# Tuning a minibinder against a four-helix bundle

The starting design is a 69-residue helical minibinder that lies across helices of its target, a four-helix bundle protein from a Deltaproteobacteria bacterium.

Target: MRRCHLRLHLGRKKPAPSARLLLGIPIVGALPFEKLHAYQESRRLLDAVREAAISEGRLRDQALRAATSVCLNISEGAGRSGAADKARVYGIARGENCEVAAALDIALAGGLCLAEPARRGLLHARAVHALLSGLIRRFQIAG

Starting design: MHHDFSPEEREAIQEYARAEKGPGYLEEMRFVEDDPEAQRALYAALREMAKTLDGPEARRLRRVVRRRR

Backbone model:
């Protein structure tokens, strides 16, 4: 996936100040998922899955679907307004993340991928799992 | 539970996360303080990620880990 040229981290050497471009439009305020580092980490996971170049098509498609689903469910959870609803949706993301990790593990064990990006993907998956577990706990006990 | 991570290592891992992923990453890392297994897994993953990067904070973390061992 090519980063949209309107989401300009391209060509910038360090994090921008409070106003960032999104789709060529200055961002006056961030969408909920943009500041959430669990989301940002899940994007790194998705990138690693792509870079792993899993050679078996069914496994590759399953890994990409699951990794995309992780990102989208984290974004949905960030956008939901109720704590219980957030925790539920983050739980869905955590489940999808386990599927991604399993797909990478299967690919590595079978020699079906580029090992370095797949191993990096497993590190991202572990980080995503931990961050999601924290978010789920936070919103399960928020009151 | 942070038996595998000295105070120096924990600080270096936190600084790596802040510098490479952003200051808000530290806030989200705090959400796993009550889950020692998740915290250990996160810190271990971050330390391993730093091994693949060539930034100043990644180099600093690698030096701290080497000195500890």

The binder's Lys21, Tyr25 and Glu28 gather around target His37, while Phe31 and Asp35 meet the target's Gly134 to Arg138 stretch. The binder's third helix runs along the target from Leu123 to Leu131. All structures and binding effects described here come from prediction, not from laboratory measurement.

## 1. D34E+A45F

Q: What happens when loop residue Asp34 lengthens and third-helix Ala45 becomes aromatic?

A: Predicted binding is much weaker, and the mutant cannot be placed reliably. Asp34 only grazes target Arg137, as Ala45 does Leu123, Arg126 and Ala127. A ring may not fit there, though either substitution could be responsible.

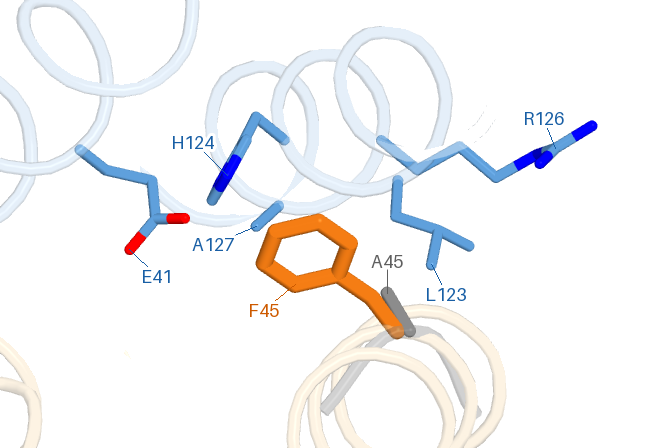
A45F overlaid on the earlier pose near target Leu123, Arg126 and Ala127, with the old side chain gray, the new one orange and the target blue. Throughout, dashed lines are the polar contacts of just the one model drawn; the text goes by what most predictions agree on, which may be fewer bonds.

## 2. R18A

Q: Does trimming Arg18 in the first helix matter?

A: Yes, computed binding goes up, and this mutant becomes the working design. Neither residue holds a steady target contact, so the interface offers no direct explanation.

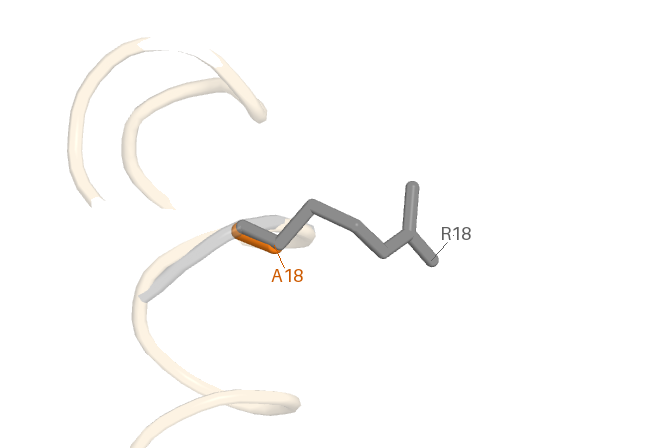
R18A, with no target residue close enough to draw.

## 3. F31L+A38Q

Q: What about leucine for second-helix Phe31 and glutamine for third-helix Ala38?

A: The pair is computed to be favorable, and both are kept. Leu31 inherits the ring's contacts with target Gly134, Leu135 and Arg138, and Gln38 rests on Ala130 as alanine did. Binder Leu42 loses touch with target Leu131. The fit may be better, but neither substitution can be credited alone.

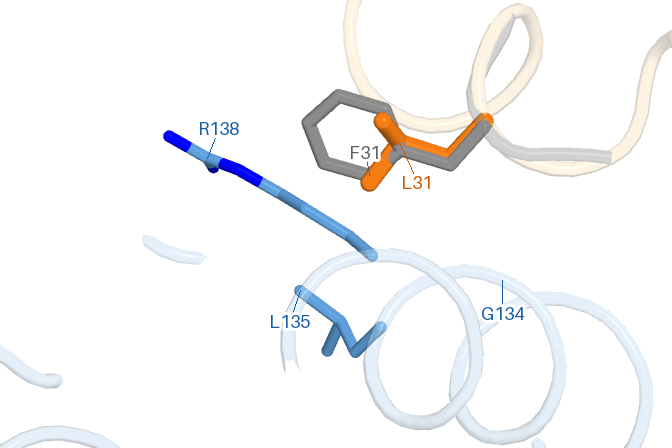
F31L beside target Gly134, Leu135 and Arg138.

## 4. R10I+Y16F

Q: How does a more hydrophobic first helix fare?

A: The modelled interaction gets stronger, and both substitutions join the working design. Neither position steadily touches the target before or after, so any benefit is presumably indirect, perhaps through the binder's own fold.

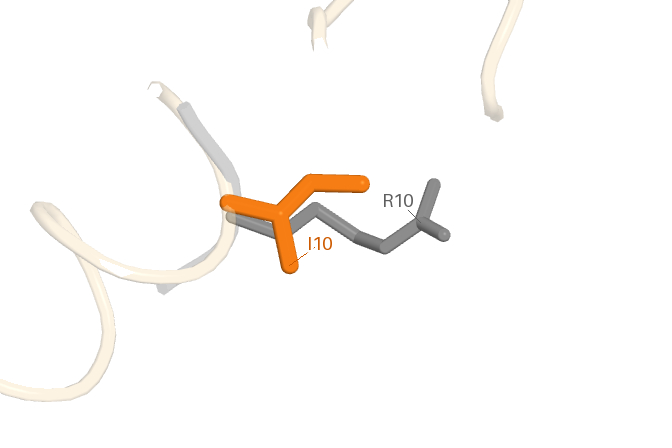
R10I, with no target residue within drawing range.

## 5. K21R+E28R

Q: Can arginine replace both first-helix Lys21 and second-helix Glu28?

A: This is predicted to be very harmful, and no dependable pose emerges. Lys21 normally forms a salt bridge with target Glu41, while Glu28 accepts hydrogen bonds from the backbone of His37 and Ala38. Arginine cannot accept those bonds, a plausible cause that this pair does not isolate.

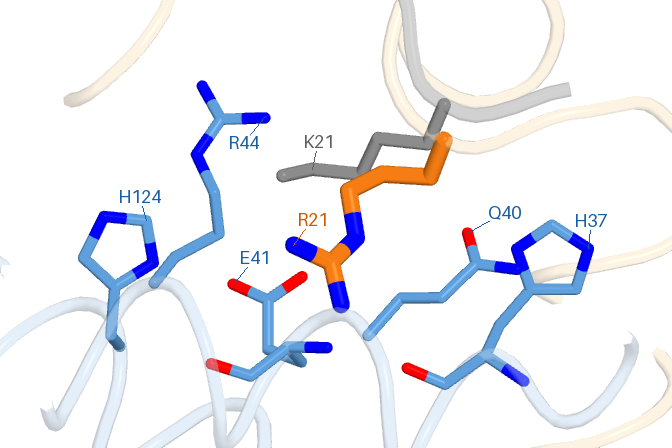
K21R overlaid on the earlier pose near target His37, Glu41 and Arg44.

## 6. R69Q

Q: Does the charge on the binder's terminal arginine count?

A: Computed binding is essentially unchanged, so Arg69 stays. Neither side chain engages the target steadily.

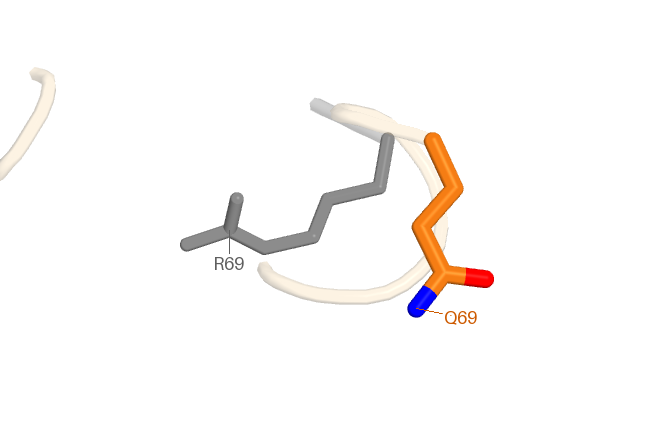
R69Q, with no target residue near enough to show.

## 7. K21Y+Q38H

Q: What do rings at positions 21 and 38 do?

A: Computed binding goes down sharply. Tyr21 leans on target Arg44 but gives up lysine's salt bridge to Glu41 and backbone hydrogen bond to His37. His38 leaves Ala130 to hydrogen-bond with His129 and Ser133. Binder Tyr25 also loses its bond to Glu41, and Met49 its contact with His124. The new contacts apparently cannot repay these losses.

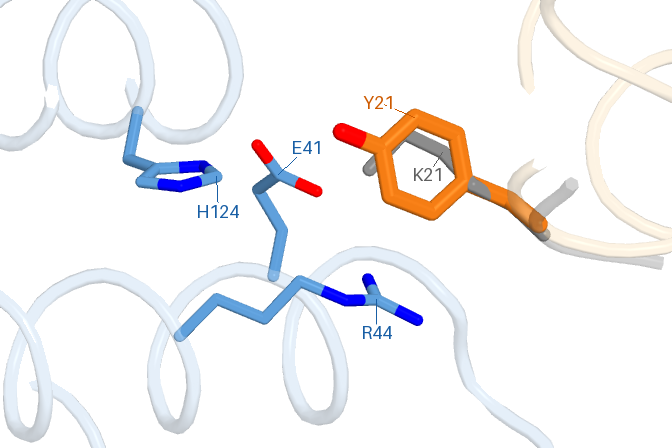
K21Y beside target Glu41, Arg44 and His124.

## 8. D54E

Q: What if the binder's loop residue Asp54 grows by one carbon?

A: The substitution is predicted to be harmless but no help, and it is not kept. The charge is the same, and neither residue has a lasting target contact.

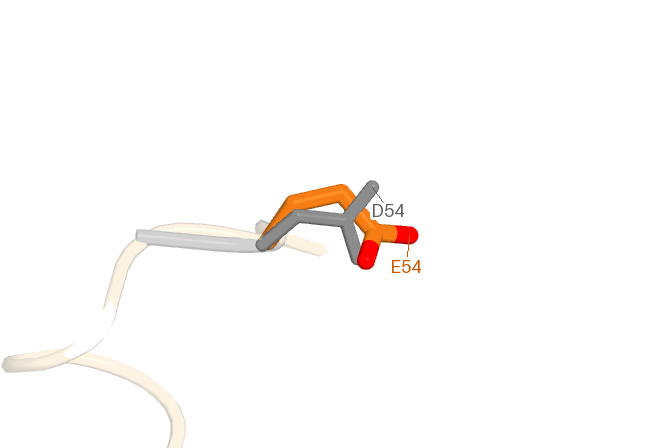
D54E, with no target residue close enough to draw.

## 9. Y25H+E28L

Q: Can the second helix take histidine at 25 and leucine at 28?

A: The modelled interaction gets far weaker, with no trustworthy placement. In the working design, Tyr25 lies against target His37 and Leu131 and hydrogen-bonds to Glu41. Histidine has less reach, and leucine cannot make Glu28's hydrogen bonds, so either may contribute.

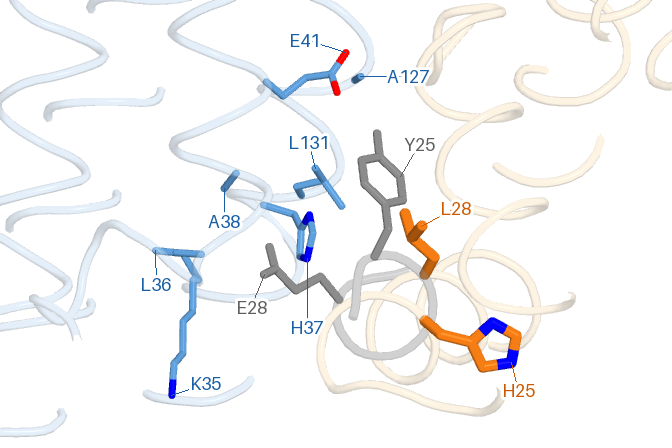
Y25H+E28L overlaid on the earlier pose near target His37, Ala38, Glu41 and Leu131.

## 10. Y25N+Q38E

Q: How do a small amide at 25 and an acid at 38 compare?

A: They are computed to be strongly unfavorable. Asn25 stays with target His37 but reaches neither Glu41 nor Leu131, while Glu38 still sits on Ala130. Neighboring contacts rearrange, with binder Leu42 leaving Ala130. Tyrosine's lost reach is a likely cause, though the new charge may matter too.

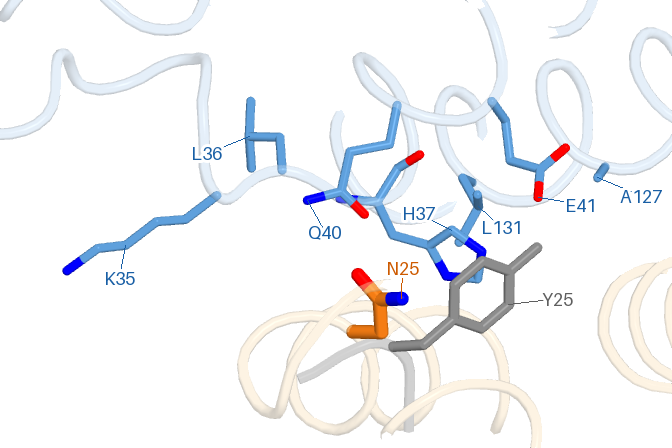
Y25N near target His37, Glu41 and Leu131.

## 11. A45D

Q: What does aspartate do in place of Ala45?

A: Predicted binding is far weaker, and the binder finds no convincing position. Alanine just brushes target Leu123 and Arg126. Despite the nearby positive charge, aspartate fares poorly, as the phenylalanine mutant did, suggesting a site with little room.

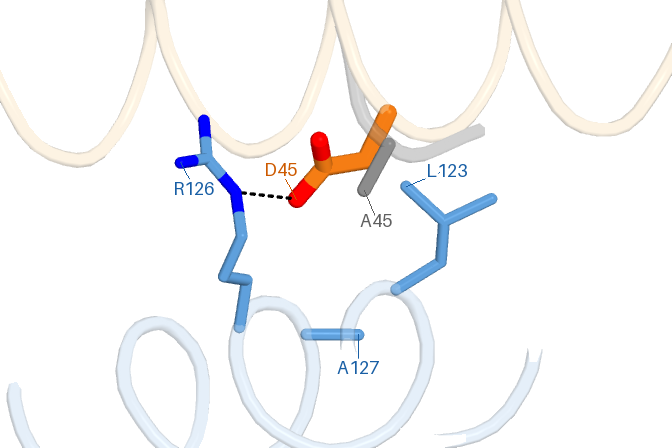
A45D beside target Leu123, Arg126 and Ala127.

## 12. M49N

Q: Can asparagine stand in for third-helix Met49?

A: Computed binding goes down steeply. Methionine nestles against target Leu123 and His124, which the shorter, polar asparagine hardly reaches. Since this substitution comes alone, it points to a need for length and hydrophobic surface here.

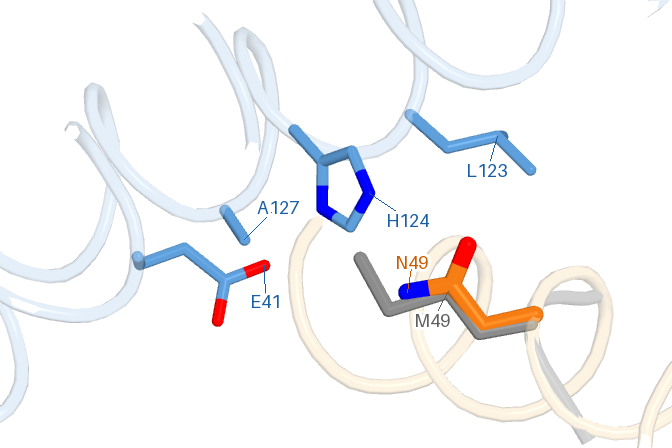
M49N near target Leu123 and His124.

## 13. A45F+E48F

Q: What follows from phenylalanines at both 45 and 48 in the third helix?

A: The pair is predicted to be severely harmful, leaving the pose uncertain. Glu48 ordinarily lies against target Leu123, which might seem to welcome a ring. Crowding at 45 could explain the result, however, so Phe48 cannot be judged separately.

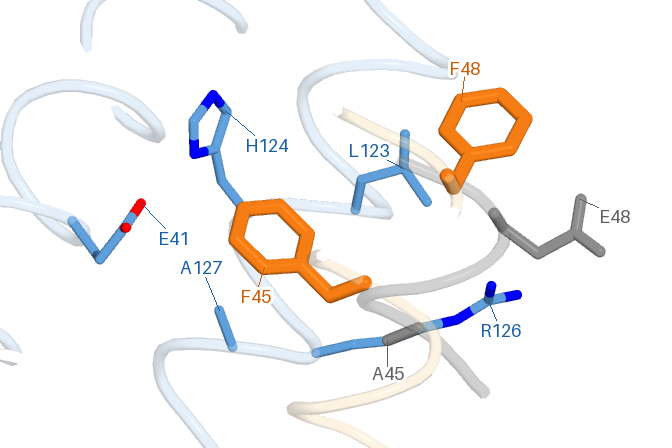
A45F+E48F near target Leu123, His124, Arg126 and Ala127.

## 14. G22M+E48L

Q: What about methionine at loop position 22 with leucine at 48?

A: The modelled interaction gets much weaker, and no reliable complex results. Gly22 skims target His37, and Glu48 contacts Leu123. Glycine may permit a tight turn between helices, or glutamate may be needed; the pair cannot tell us which.

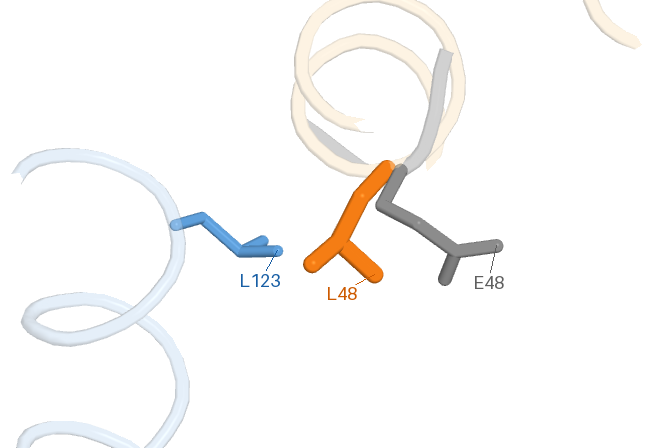
E48L overlaid on the earlier pose beside target Leu123.

## 15. E15A

Q: Does shortening first-helix Glu15 have an effect?

A: Predicted binding stays about level, and Glu15 is retained. Neither residue makes steady contact with the target.

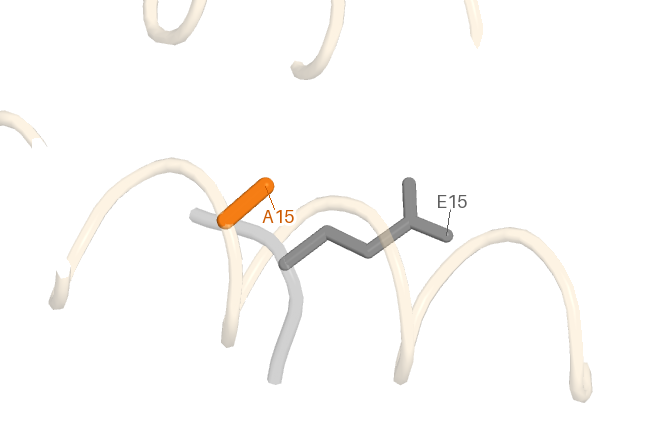
E15A, with no target residue within drawing range.

## 16. D35A

Q: What happens when loop residue Asp35 becomes alanine?

A: Predicted binding is weaker. Aspartate sits against target Arg137 and forms a salt bridge, whereas alanine scarcely meets it. Binder Gln38 also slips off Ala130, so the charge pair probably steadies this end of the interface.

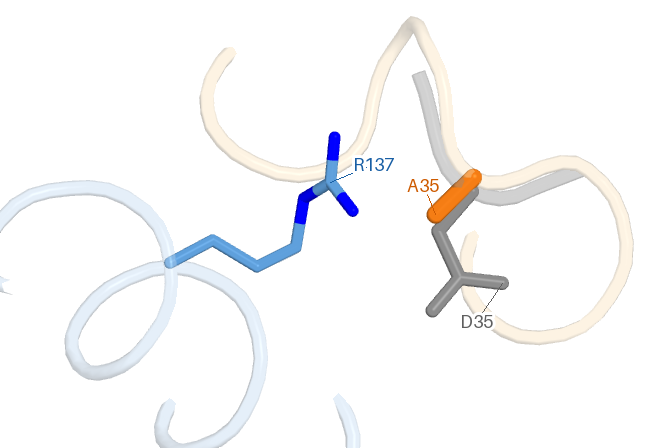
D35A beside target Arg137.

## 17. K21Q+E28Q

Q: Can neutral glutamines do the work of Lys21 and Glu28?

A: The exchange is computed to be highly unfavorable. Gln21 hydrogen-bonds to target His37, Glu41 and Arg44, but the salt bridge is gone. Gln28 holds His37 while losing Leu36 and the bond to Ala38's backbone. Charge seems important at one or both positions.

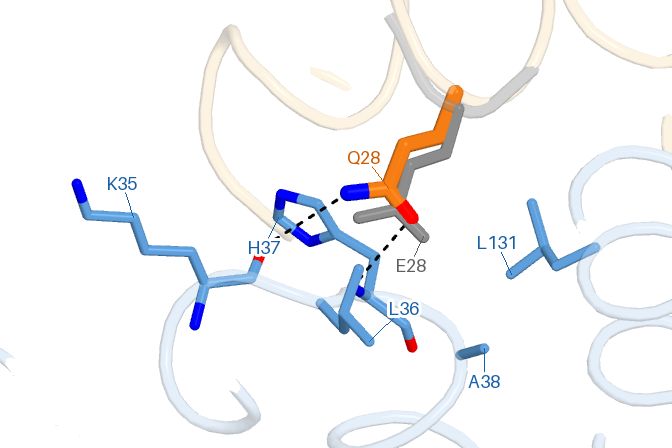
E28Q near target Leu36, His37 and Ala38.

## 18. E20D+Y25Q

Q: How does aspartate at first-helix position 20 fare with glutamine at 25?

A: Computed binding goes down a long way, and the pose shifts. Position 20 has no steady target contact either way. Gln25 touches target His37 but loses Glu41 and Leu131, and binder Lys21 drops its backbone bond to His37. Losing tyrosine is again the likelier cause, though it is never changed alone.

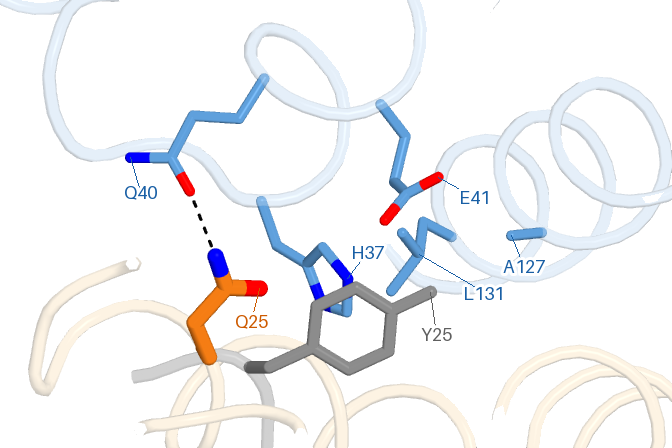
Y25Q near target His37, Glu41 and Leu131.

## What the target wants

The best design carries R10I+Y16F+R18A+F31L+A38Q. Its predicted binding is far stronger than the start's, and its interface is modelled with confidence.

Final design: MHHDFSPEEIEAIQEFAAAEKGPGYLEEMRLVEDDPEQQRALYAALREMAKTLDGPEARRLRRVVRRRR

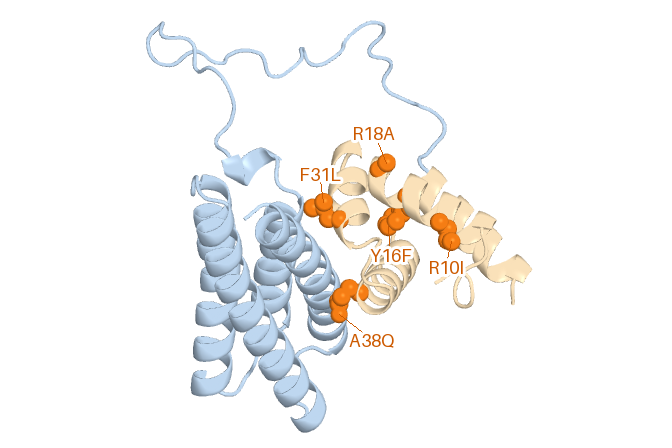
The final complex, with the target pale blue, the binder pale orange and the changed side chains as orange spheres.

The predictions favor keeping binder Lys21, Tyr25 and Glu28 around target His37: a positive charge for Glu41, an aromatic ring spanning Glu41 and Leu131, and an acid facing the backbone. The evidence for these comes from paired substitutions.

Along the other target helix, they favor an acid at binder position 35 for Arg137, a small residue at 45, and a long hydrophobic side chain at 49 for Leu123 and His124. Binder Leu31, Gln38, Leu42 and Glu48 complete the packing.

Avoid bulk or an acid at 45, shorter polar residues at 25 or 49, and removing the salt bridges. Positions outside the interface also deserve attention, since some first-helix substitutions raise computed binding without steadily touching the target.